A nanobody against a Microgenomates nuclease domain

The target is the Phage-Barnase-EndoU-ColicinE5/D-RelE like nuclease 3 domain-containing protein from the Microgenomates group.

Target sequence: MHLLKGAAKDFFKKNKYVYSPTFRKEKIFLNSKGINHLFYKGSRSGRNLKEVQTRIKLLPRAITLLKLMPIAQEEDFYIQDKVKYKFWAFEGVVKGKKIKVIVRQIGNGNKHFWSVIPSWRKNRFGIVNSRKKLSKT

Starting nanobody, numbered sequentially: QVQLVESGGGLVQPGRSLRLSCAASGYPFRFLEPAWYRQAPGKQRELVASIFHDGITNYADSVKGRFTISRDNGKNTVYLQMNSLKPEDTAVYYCNVEGSKYWGQGTQVTVSS

Predicted starting complex, target first:
């Protein structure tokens, strides 16, 4: 786990922010909030090693996706203690792999990388390399 | 205003099953990591199961192989299927999401002969 944390920190040092056409001139930061979310879920539960390795390997694709996408496919928010937590999801294929990248903003703060999620992972219906929730009718 | 409502608890015999539901309003579960927690009398609240929106799951060792977390993003709902229940599973069960300060009332699960 220590080596993976070092790799993630080094990647974020080399890629401190990106510009997304979705947000025009605004920077999307790769900061400690995004690093911590790669390794931990809420309540300080650590992610397993394989999950972390997969997400770290996707970081270059996440950067590419954010640089290229002209619009977010989904957005939503919640409000807690008068602070707005806003999210944007970007989906696309980068180097033959379908991924989803999530950007978050807390209040009026800077937008930051929040998560990268592989779409080739099995869902509860056994579909690999697909994000399709089974709802065929 | 954000709200979490747990349901599906009850009194059951050892070895039986229950399915818990957590309905959210104001929390967009598809962007968050919902999880189930439990608190037995006199004990601290503990993480039971969590799910990321790509379907990756994590479980406490005490429930692994018996409990299954799932979600339906269309209904903004998360579930906990609890099989092979044991007396030590007796607790109030809560759902929550990363970063939330708000907890629902929970749902009581009692496993007793």
């Amino acid at each position: 786990m220590h080596l993976l944390k070092g790799a993630a920190k080094d990647f974020f040092k080399k890629n401190k922010y990106v510009y997304s056409p979705t947000f025009r001139k605004e920077k999307i930061f790769l900061n400690s909030k995004g690093i911590n979310h790669l390794f931990y879920k809420g309540s300080r539960s650590g992610r397993n090693l394989k999950e972390v390795q997969t997400r770290i390997k996707l970081l270059p694709r996440a950067i590419t996706l954010l640089k290229l996408m002209p619009i977010a496919q989904e957005e939503d928010f919640y409000i807690q203690d008068k602070v707005k937590y806003k999210f944007w999801a970007f989906e696309g294929v980068v180097k033959g792999k379908k991924i989803k990248v999530i950007v978050r903003q807390i209040g009026n703060g800077n937008k930051h990388f929040w998560s990268v999620i592989p779409s080739w992972r099995k869902n509860r219906f056994g579909i690999v390399n697909s994000r399709k929730k089974l709802s065929k009718t | 205003q954000v709200q979490l409502v747990e349901s599906g608890g009850g009194l059951v015999q050892p070895g039986r099953s229950l399915r818990l539901s957590c309905a959210a309003s104001g929390y967009p579960f598809r962007f968050l990591e919902p999880a189930w927690y439990r608190q037995a009398p006199g004990k601290q609240r503990e993480l039971v199961a969590s799910i990321f929106h790509d379907g990756i799951t994590n479980y406490a060792d005490s429930v692994k192989g018996r409990f299954t977390i799932s979600r339906d993003n269309g209904k903004n709902t998360v579930y906990l299927q609890m099989n092979s229940l044991k007396p030590e599973d007796t607790a109030v069960y809560y759902c929550n999401v990363e970063g939330s300060k708000y907890w629902g009332q929970g749902t009581q699960v009692t496993v007793s002969s």

Every structure and outcome here is a computer's prediction of the interface, and none comes from a laboratory measurement.

1. We check Y to I at position 27 and L to D at position 32, and the pair looks like a downgrade in predicted binding. Both CDR1 residues originally rest against target Y78, with L32 also reaching target F87. The variant cannot be placed reliably. A charge beside those aromatic rings is plausibly costly, but we cannot separate the two replacements.

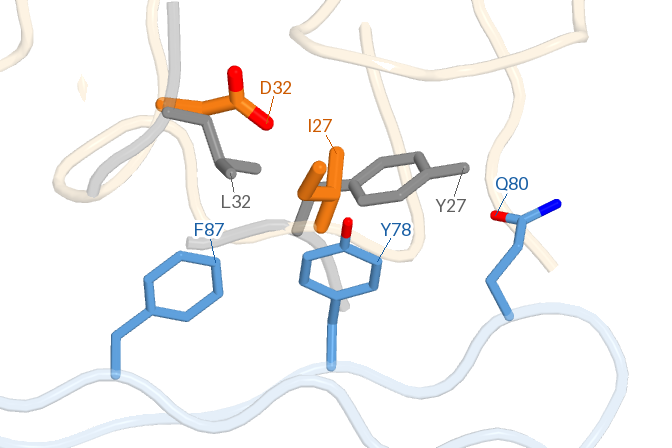
Y to I at position 27 and L to D at position 32 near target Y78, Q80 and F87, with old side chains gray, new ones orange and target residues blue. Here and below, any dashes link polar atoms that lie close in one sampled model; some don't hold up in repeat predictions, and the text doesn't count them.

2. Next come I to D at position 56 and E to D at position 98. Predicted affinity improves, and this becomes the incumbent, our best design so far. In CDR2, D56 sits closer against target E51, despite their like charges. In CDR3, the shorter D98 keeps the hydrogen bond to target H37 and trades contact with target W114 for a bond to the target's G42 backbone. Binder L47 also meets target S45. The added bond may help, though neither replacement is tested alone.

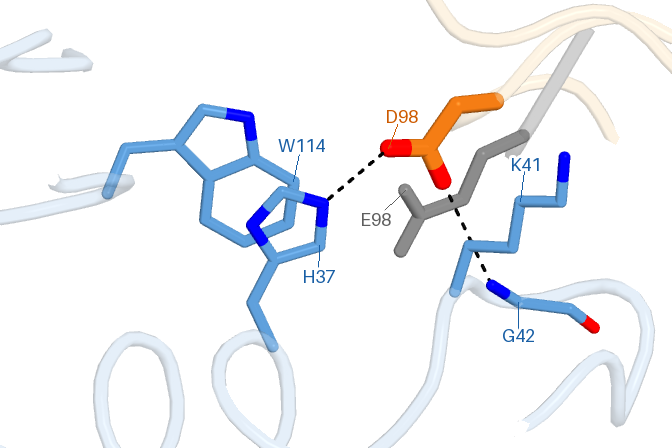
E to D at position 98, with target H37, K41, G42 and W114.

3. With G to Y at position 26 and D to T at position 56, computed affinity is lower than the incumbent's. The new CDR1 ring only grazes target F77 and Y78, adding little to glycine's faint contact. T56 removes the like-charge pairing with target E51 but also most of the contact there. Easing that repulsion is evidently insufficient in this combination.

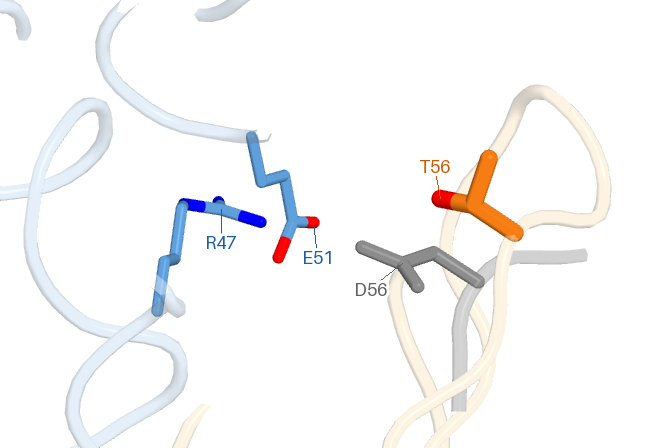
D to T at position 56, with target R47 and E51.

4. We change F to H at position 31, and the binder is predicted to bind far less readily. This CDR1 phenylalanine lies against the target's hydrophobic F87, A89 and I102, bordered by E74, E75 and D76. With histidine, no dependable complex emerges. A smaller, polar ring probably suits this greasy patch poorly.

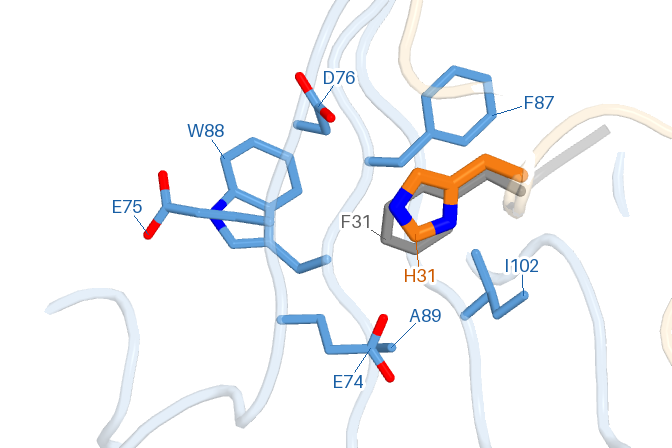
F to H at position 31, overlaid on the incumbent's pose, with target D76, F87, A89 and I102.

5. The modelled effect of F to N at position 31 is greatly reduced engagement. The binder's placement is again uncertain. Asparagine offers a short amide where phenylalanine covers the nonpolar patch, and those target side chains offer it no hydrogen-bonding partners.

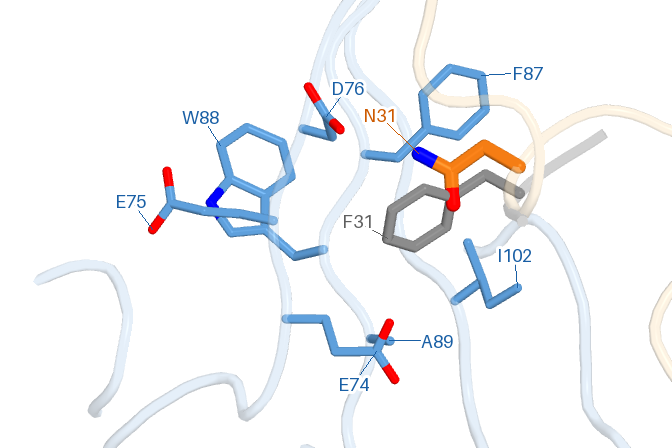
F to N at position 31, overlaid on the incumbent's pose, with target D76, F87, A89 and I102.

6. Grafting P to V at position 28 onto the incumbent loosens its predicted grip. Proline, in CDR1, nestles against target D76, F77, Y78 and F87. Valine keeps these neighbors except Y78. Both residues are nonpolar, so the difference may lie in proline's shape and its restraint of the loop.

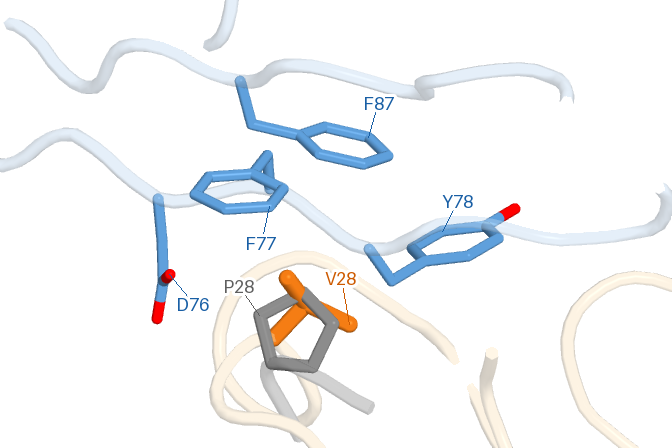
P to V at position 28, with target D76, F77, Y78 and F87.

7. We try F to L at position 31, which looks like a predicted downgrade. Of phenylalanine's partners, leucine retains only target E74, and the binder settles differently. New polar contacts appear, including a salt bridge from binder E33 to target K41, while binder R30, F52 and D54 lose packing. Leucine costs less than the polar replacements, but hydrophobicity alone apparently cannot substitute for the flat ring.

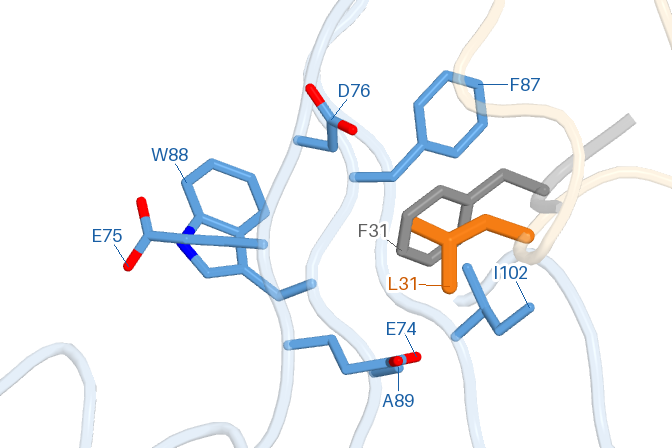
F to L at position 31, with target E74, F87, A89 and I102.

8. Now take F to S at position 31. Expected affinity worsens sharply, and the model finds no convincing arrangement. Serine is small and polar, so it presumably leaves bare the target surface that phenylalanine covers.

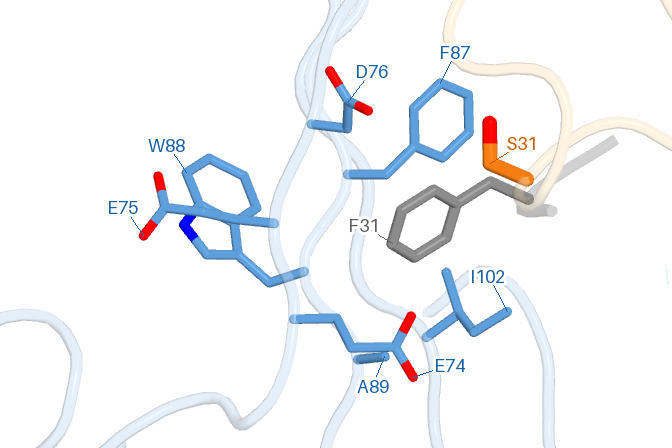
F to S at position 31, overlaid on the incumbent's pose, with target D76, F87, A89 and I102.

9. For D to T at position 98 with Y to F at position 102, both in CDR3, predicted affinity falls below the incumbent's. T98 gives up the hydrogen bonds to target H37 and the G42 backbone, while position 102 skims target Q80 with either ring. The binder moves, gaining a salt bridge from its D56 to target R121 and losing its L47 contact with target S45. The lost bonds are a likely cause, though an unproven one.

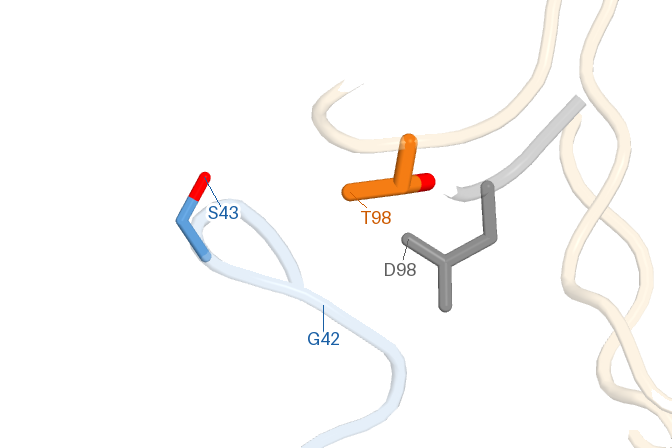
D to T at position 98, with the old binder overlaid on the new pose beside target G42 and S43.

10. This step combines P to L at position 28, F to D at position 52 and N to Q at position 58. The modelled binder binds far less readily. In the incumbent, P28 fits against the target's aromatic strand residues, while in CDR2, F52 leans on target R47 and N58 hydrogen-bonds to the target's G46 backbone. The variant has no trustworthy pose, so blame cannot be assigned.

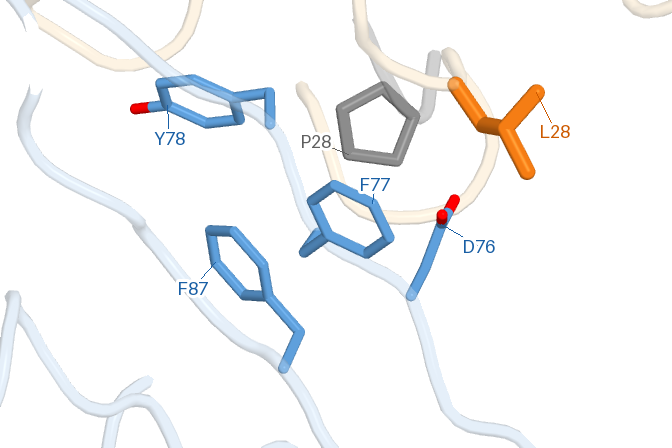
P to L at position 28, with target D76, F77, Y78 and F87.

11. Together, G to V at position 26, R to S at position 30 and N to R at position 58 greatly reduce predicted engagement. G26 contributes little contact, but R30 in CDR1 forms salt bridges with target E74 and D76, which serine cannot do. Arginine at 58 also brings positive charge toward a lysine- and arginine-rich target loop. Either could matter, but the complex is too uncertain to tell.

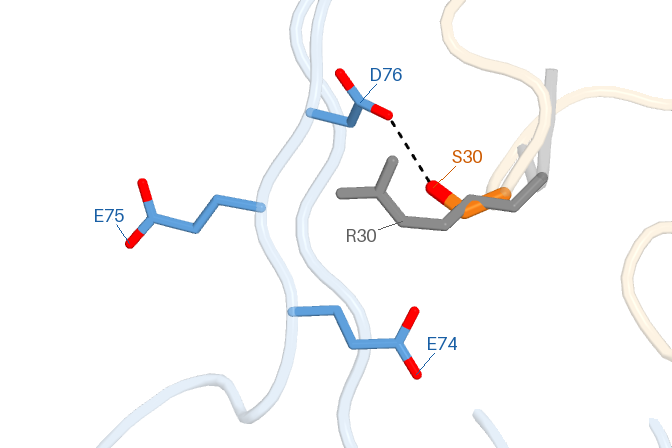
R to S at position 30, with target E74, E75 and D76.

12. Adding L to G at position 32 and D to K at position 54 weakens the computed grip. Glycine removes the side chain touching target Y78 and F87. Lysine reverses a CDR2 charge that pairs with target R47 and R55. Lost packing and repulsion are both plausible, and there is no reliable structure to decide between them.

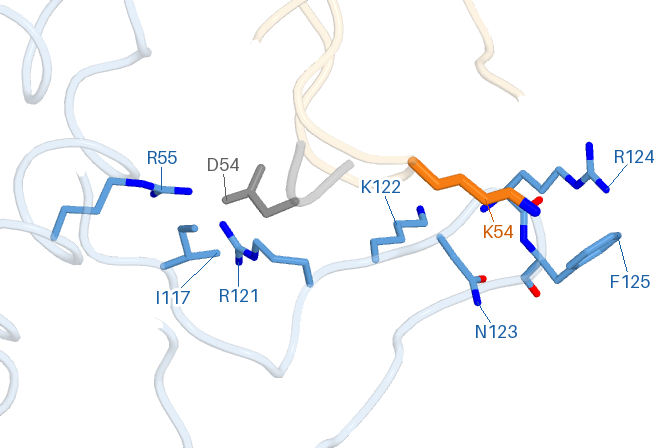
D to K at position 54, overlaid on the incumbent's pose, with target R55, I117 and R121.

13. We check F to G at position 52, and it looks like a large upgrade in predicted binding, giving a new incumbent. The ring's contact with target R47 disappears, and glycine merely brushes target K41. Yet binder E33 gains a hydrogen bond to the target's G42 backbone, and binder D56 a salt bridge to target K41. Removing bulk may let these polar groups approach. That seemingly outweighs binder F31 losing target E74 and E75, and binder D54 nearing the like-charged target E51.

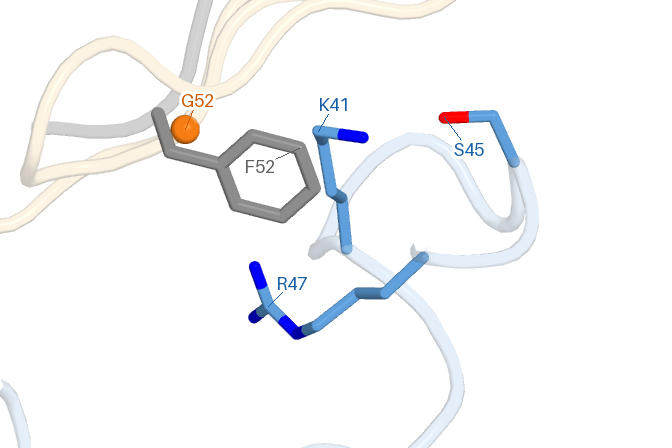
F to G at position 52, with target K41, S45 and R47.

14. Next are R to F at position 30 and I to S at position 51. Predicted affinity drops steeply. F30 touches target E74, K100, N123 and R124, but the salt bridges to target E74 and D76 are gone. In CDR2, position 51 loses its faint contact with target K41. Binder F31 gains packing, while binder Y27 loses a hydrogen bond to target Q80. Extra contact seems a poor trade for charge pairing, although S51 may share responsibility.

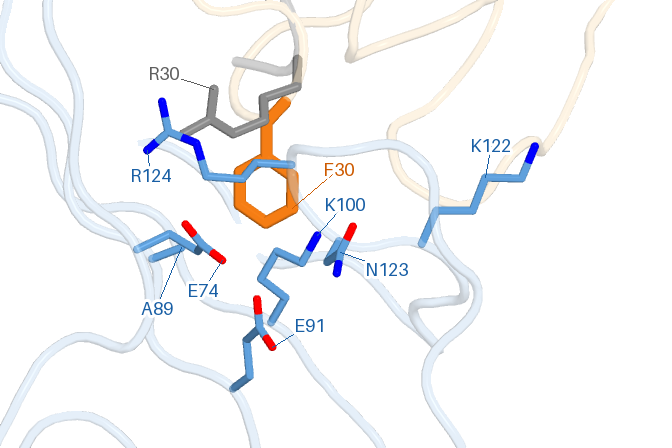
R to F at position 30, with target E74, K100, N123 and R124.

15. With P to Y at position 28, F to G at position 31 and G to P at position 52, expected affinity is far below the incumbent's. No credible pose results. The close-fitting proline becomes bulky, the ring covering the target's hydrophobic patch vanishes, and a flexible CDR2 position stiffens. Earlier steps make losing F31 a strong suspect, without isolating it here.

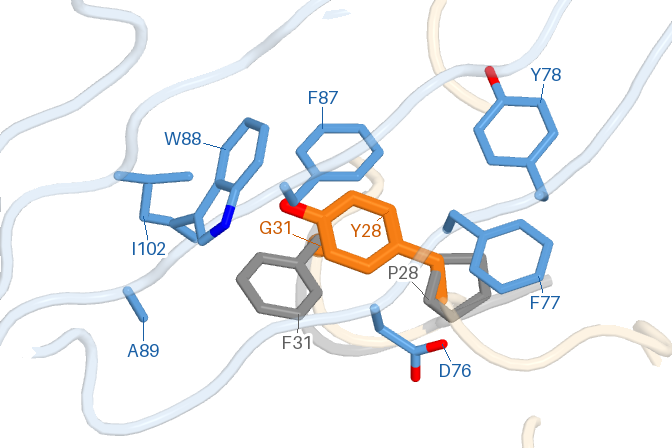
P to Y at position 28 and F to G at position 31, overlaid on the incumbent's pose, with target Y78, F87, A89 and I102.

16. We change H to L at position 53, D to A at position 54 and G to S at position 99. The variant is predicted to bind more readily and becomes the incumbent. In CDR2, L53 touches target I102 and I117 more lightly than histidine does. A54 keeps contact with target I117, shedding both the salt bridge to target R55 and the repulsion from target E51. In CDR3, where glycine makes only glancing contact, S99 hydrogen-bonds to the target's G42 backbone and lies against target R44. These bonds may offset weaker contacts from binder V2 and Y27, but credit belongs to the whole set.

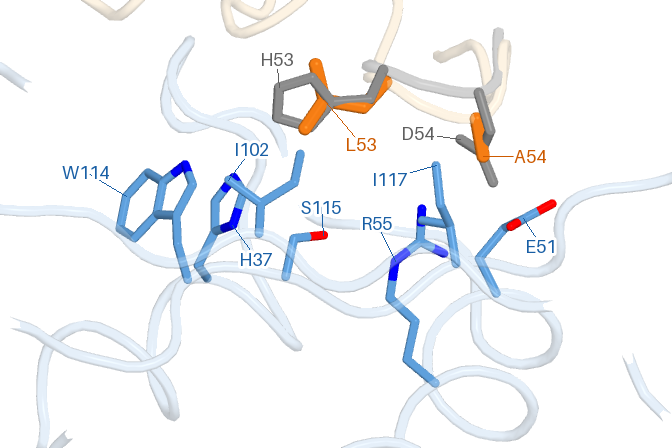
H to L at position 53 and D to A at position 54, with target E51, R55, I102 and I117.

17. The computed effect of F to W at position 31 is much weaker engagement. Tryptophan reaches the same target residues as phenylalanine, but binder P28 and L32 both lose contact with target F87. The larger ring probably crowds its neighbors away, suggesting that this site selects for size as well as hydrophobicity.

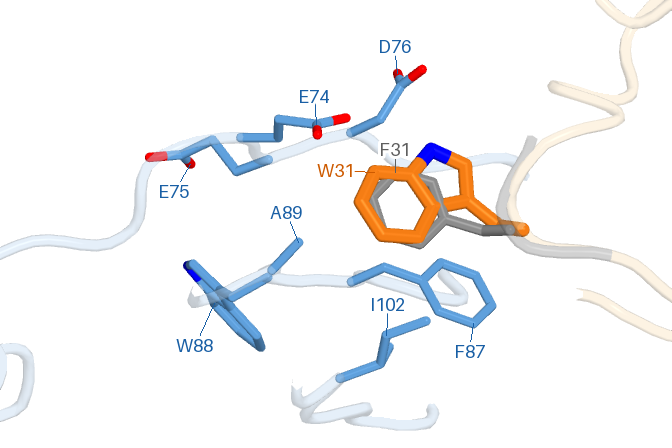
F to W at position 31, with target D76, F87, A89 and I102.

18. Grafting S to N at position 50, D to E at position 56 and T to I at position 57 onto CDR2 greatly loosens the predicted grip. N50 keeps the hydrogen bond to target S45 and adds packing, while I57 loses a faint touch on target K41. The longer E56 retains the salt bridge to target R55 but drops those to K41 and R47. Binder N58 and S99 lose hydrogen bonds too, although V2 and Y27 regain contacts. The combination appears to disrupt a closely fitted polar network.

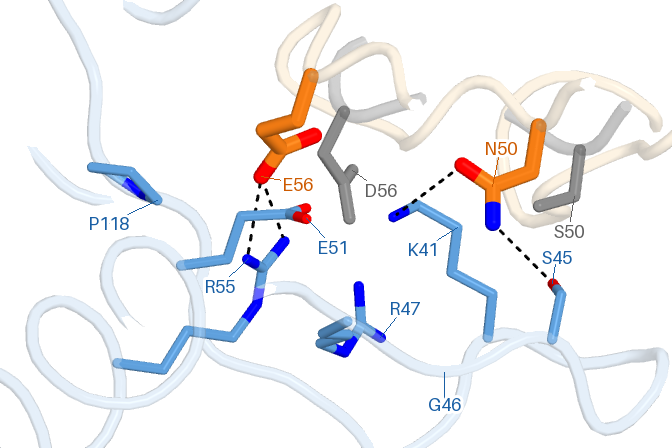
D to E at position 56 and S to N at position 50, with target K41, S45, R47 and R55.

The best design is the one from step 16, carrying D56 and D98 from step 2, G52 from step 13, and L53, A54 and S99. Its interface is confidently modelled, and its predicted binding is far better than the starting nanobody's.

Final sequence: QVQLVESGGGLVQPGRSLRLSCAASGYPFRFLEPAWYRQAPGKQRELVASIGLAGDTNYADSVKGRFTISRDNGKNTVYLQMNSLKPEDTAVYYCNVDSSKYWGQGTQVTVSS

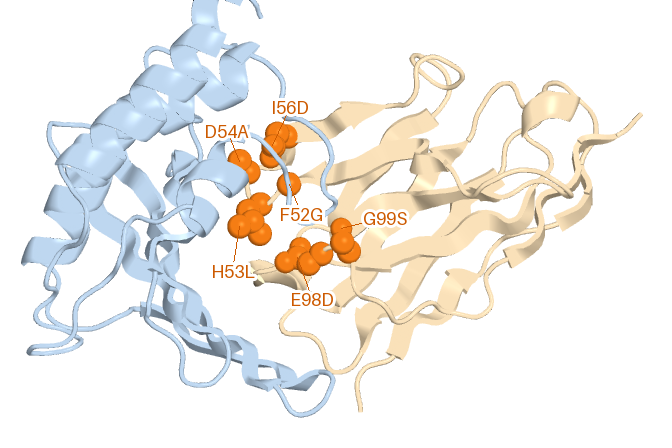
The final complex, with the target pale blue, the binder pale orange and side chains that differ from the start as orange spheres.

So what does this target want? Against its strands, the predictions favor a fitted CDR1: phenylalanine at 31 over target F87, A89 and I102, and proline at 28 against target Y78 and F87. Both are supported by single replacements. Combined replacements also suggest keeping binder Y27 and L32 by those aromatic residues, and R30 opposite the target's acidic E74 and D76.

Around the target's basic loop, the predictions favor room and compact polar groups. Glycine at 52 gives the clearest gain. Binder E33 and D56 pair with target R47, D56 also reaches target K41 and R55, and binder S50, N58, D98 and S99 engage the loop, largely through hydrogen bonds. Alanine at 54 suffices beside target I117. They argue against polar, smaller or larger residues at 31 and against restoring the ring at 52. More tentatively, avoid losing the positive charge at 30, adding one at 54 or 58, or lengthening the aspartate at 56.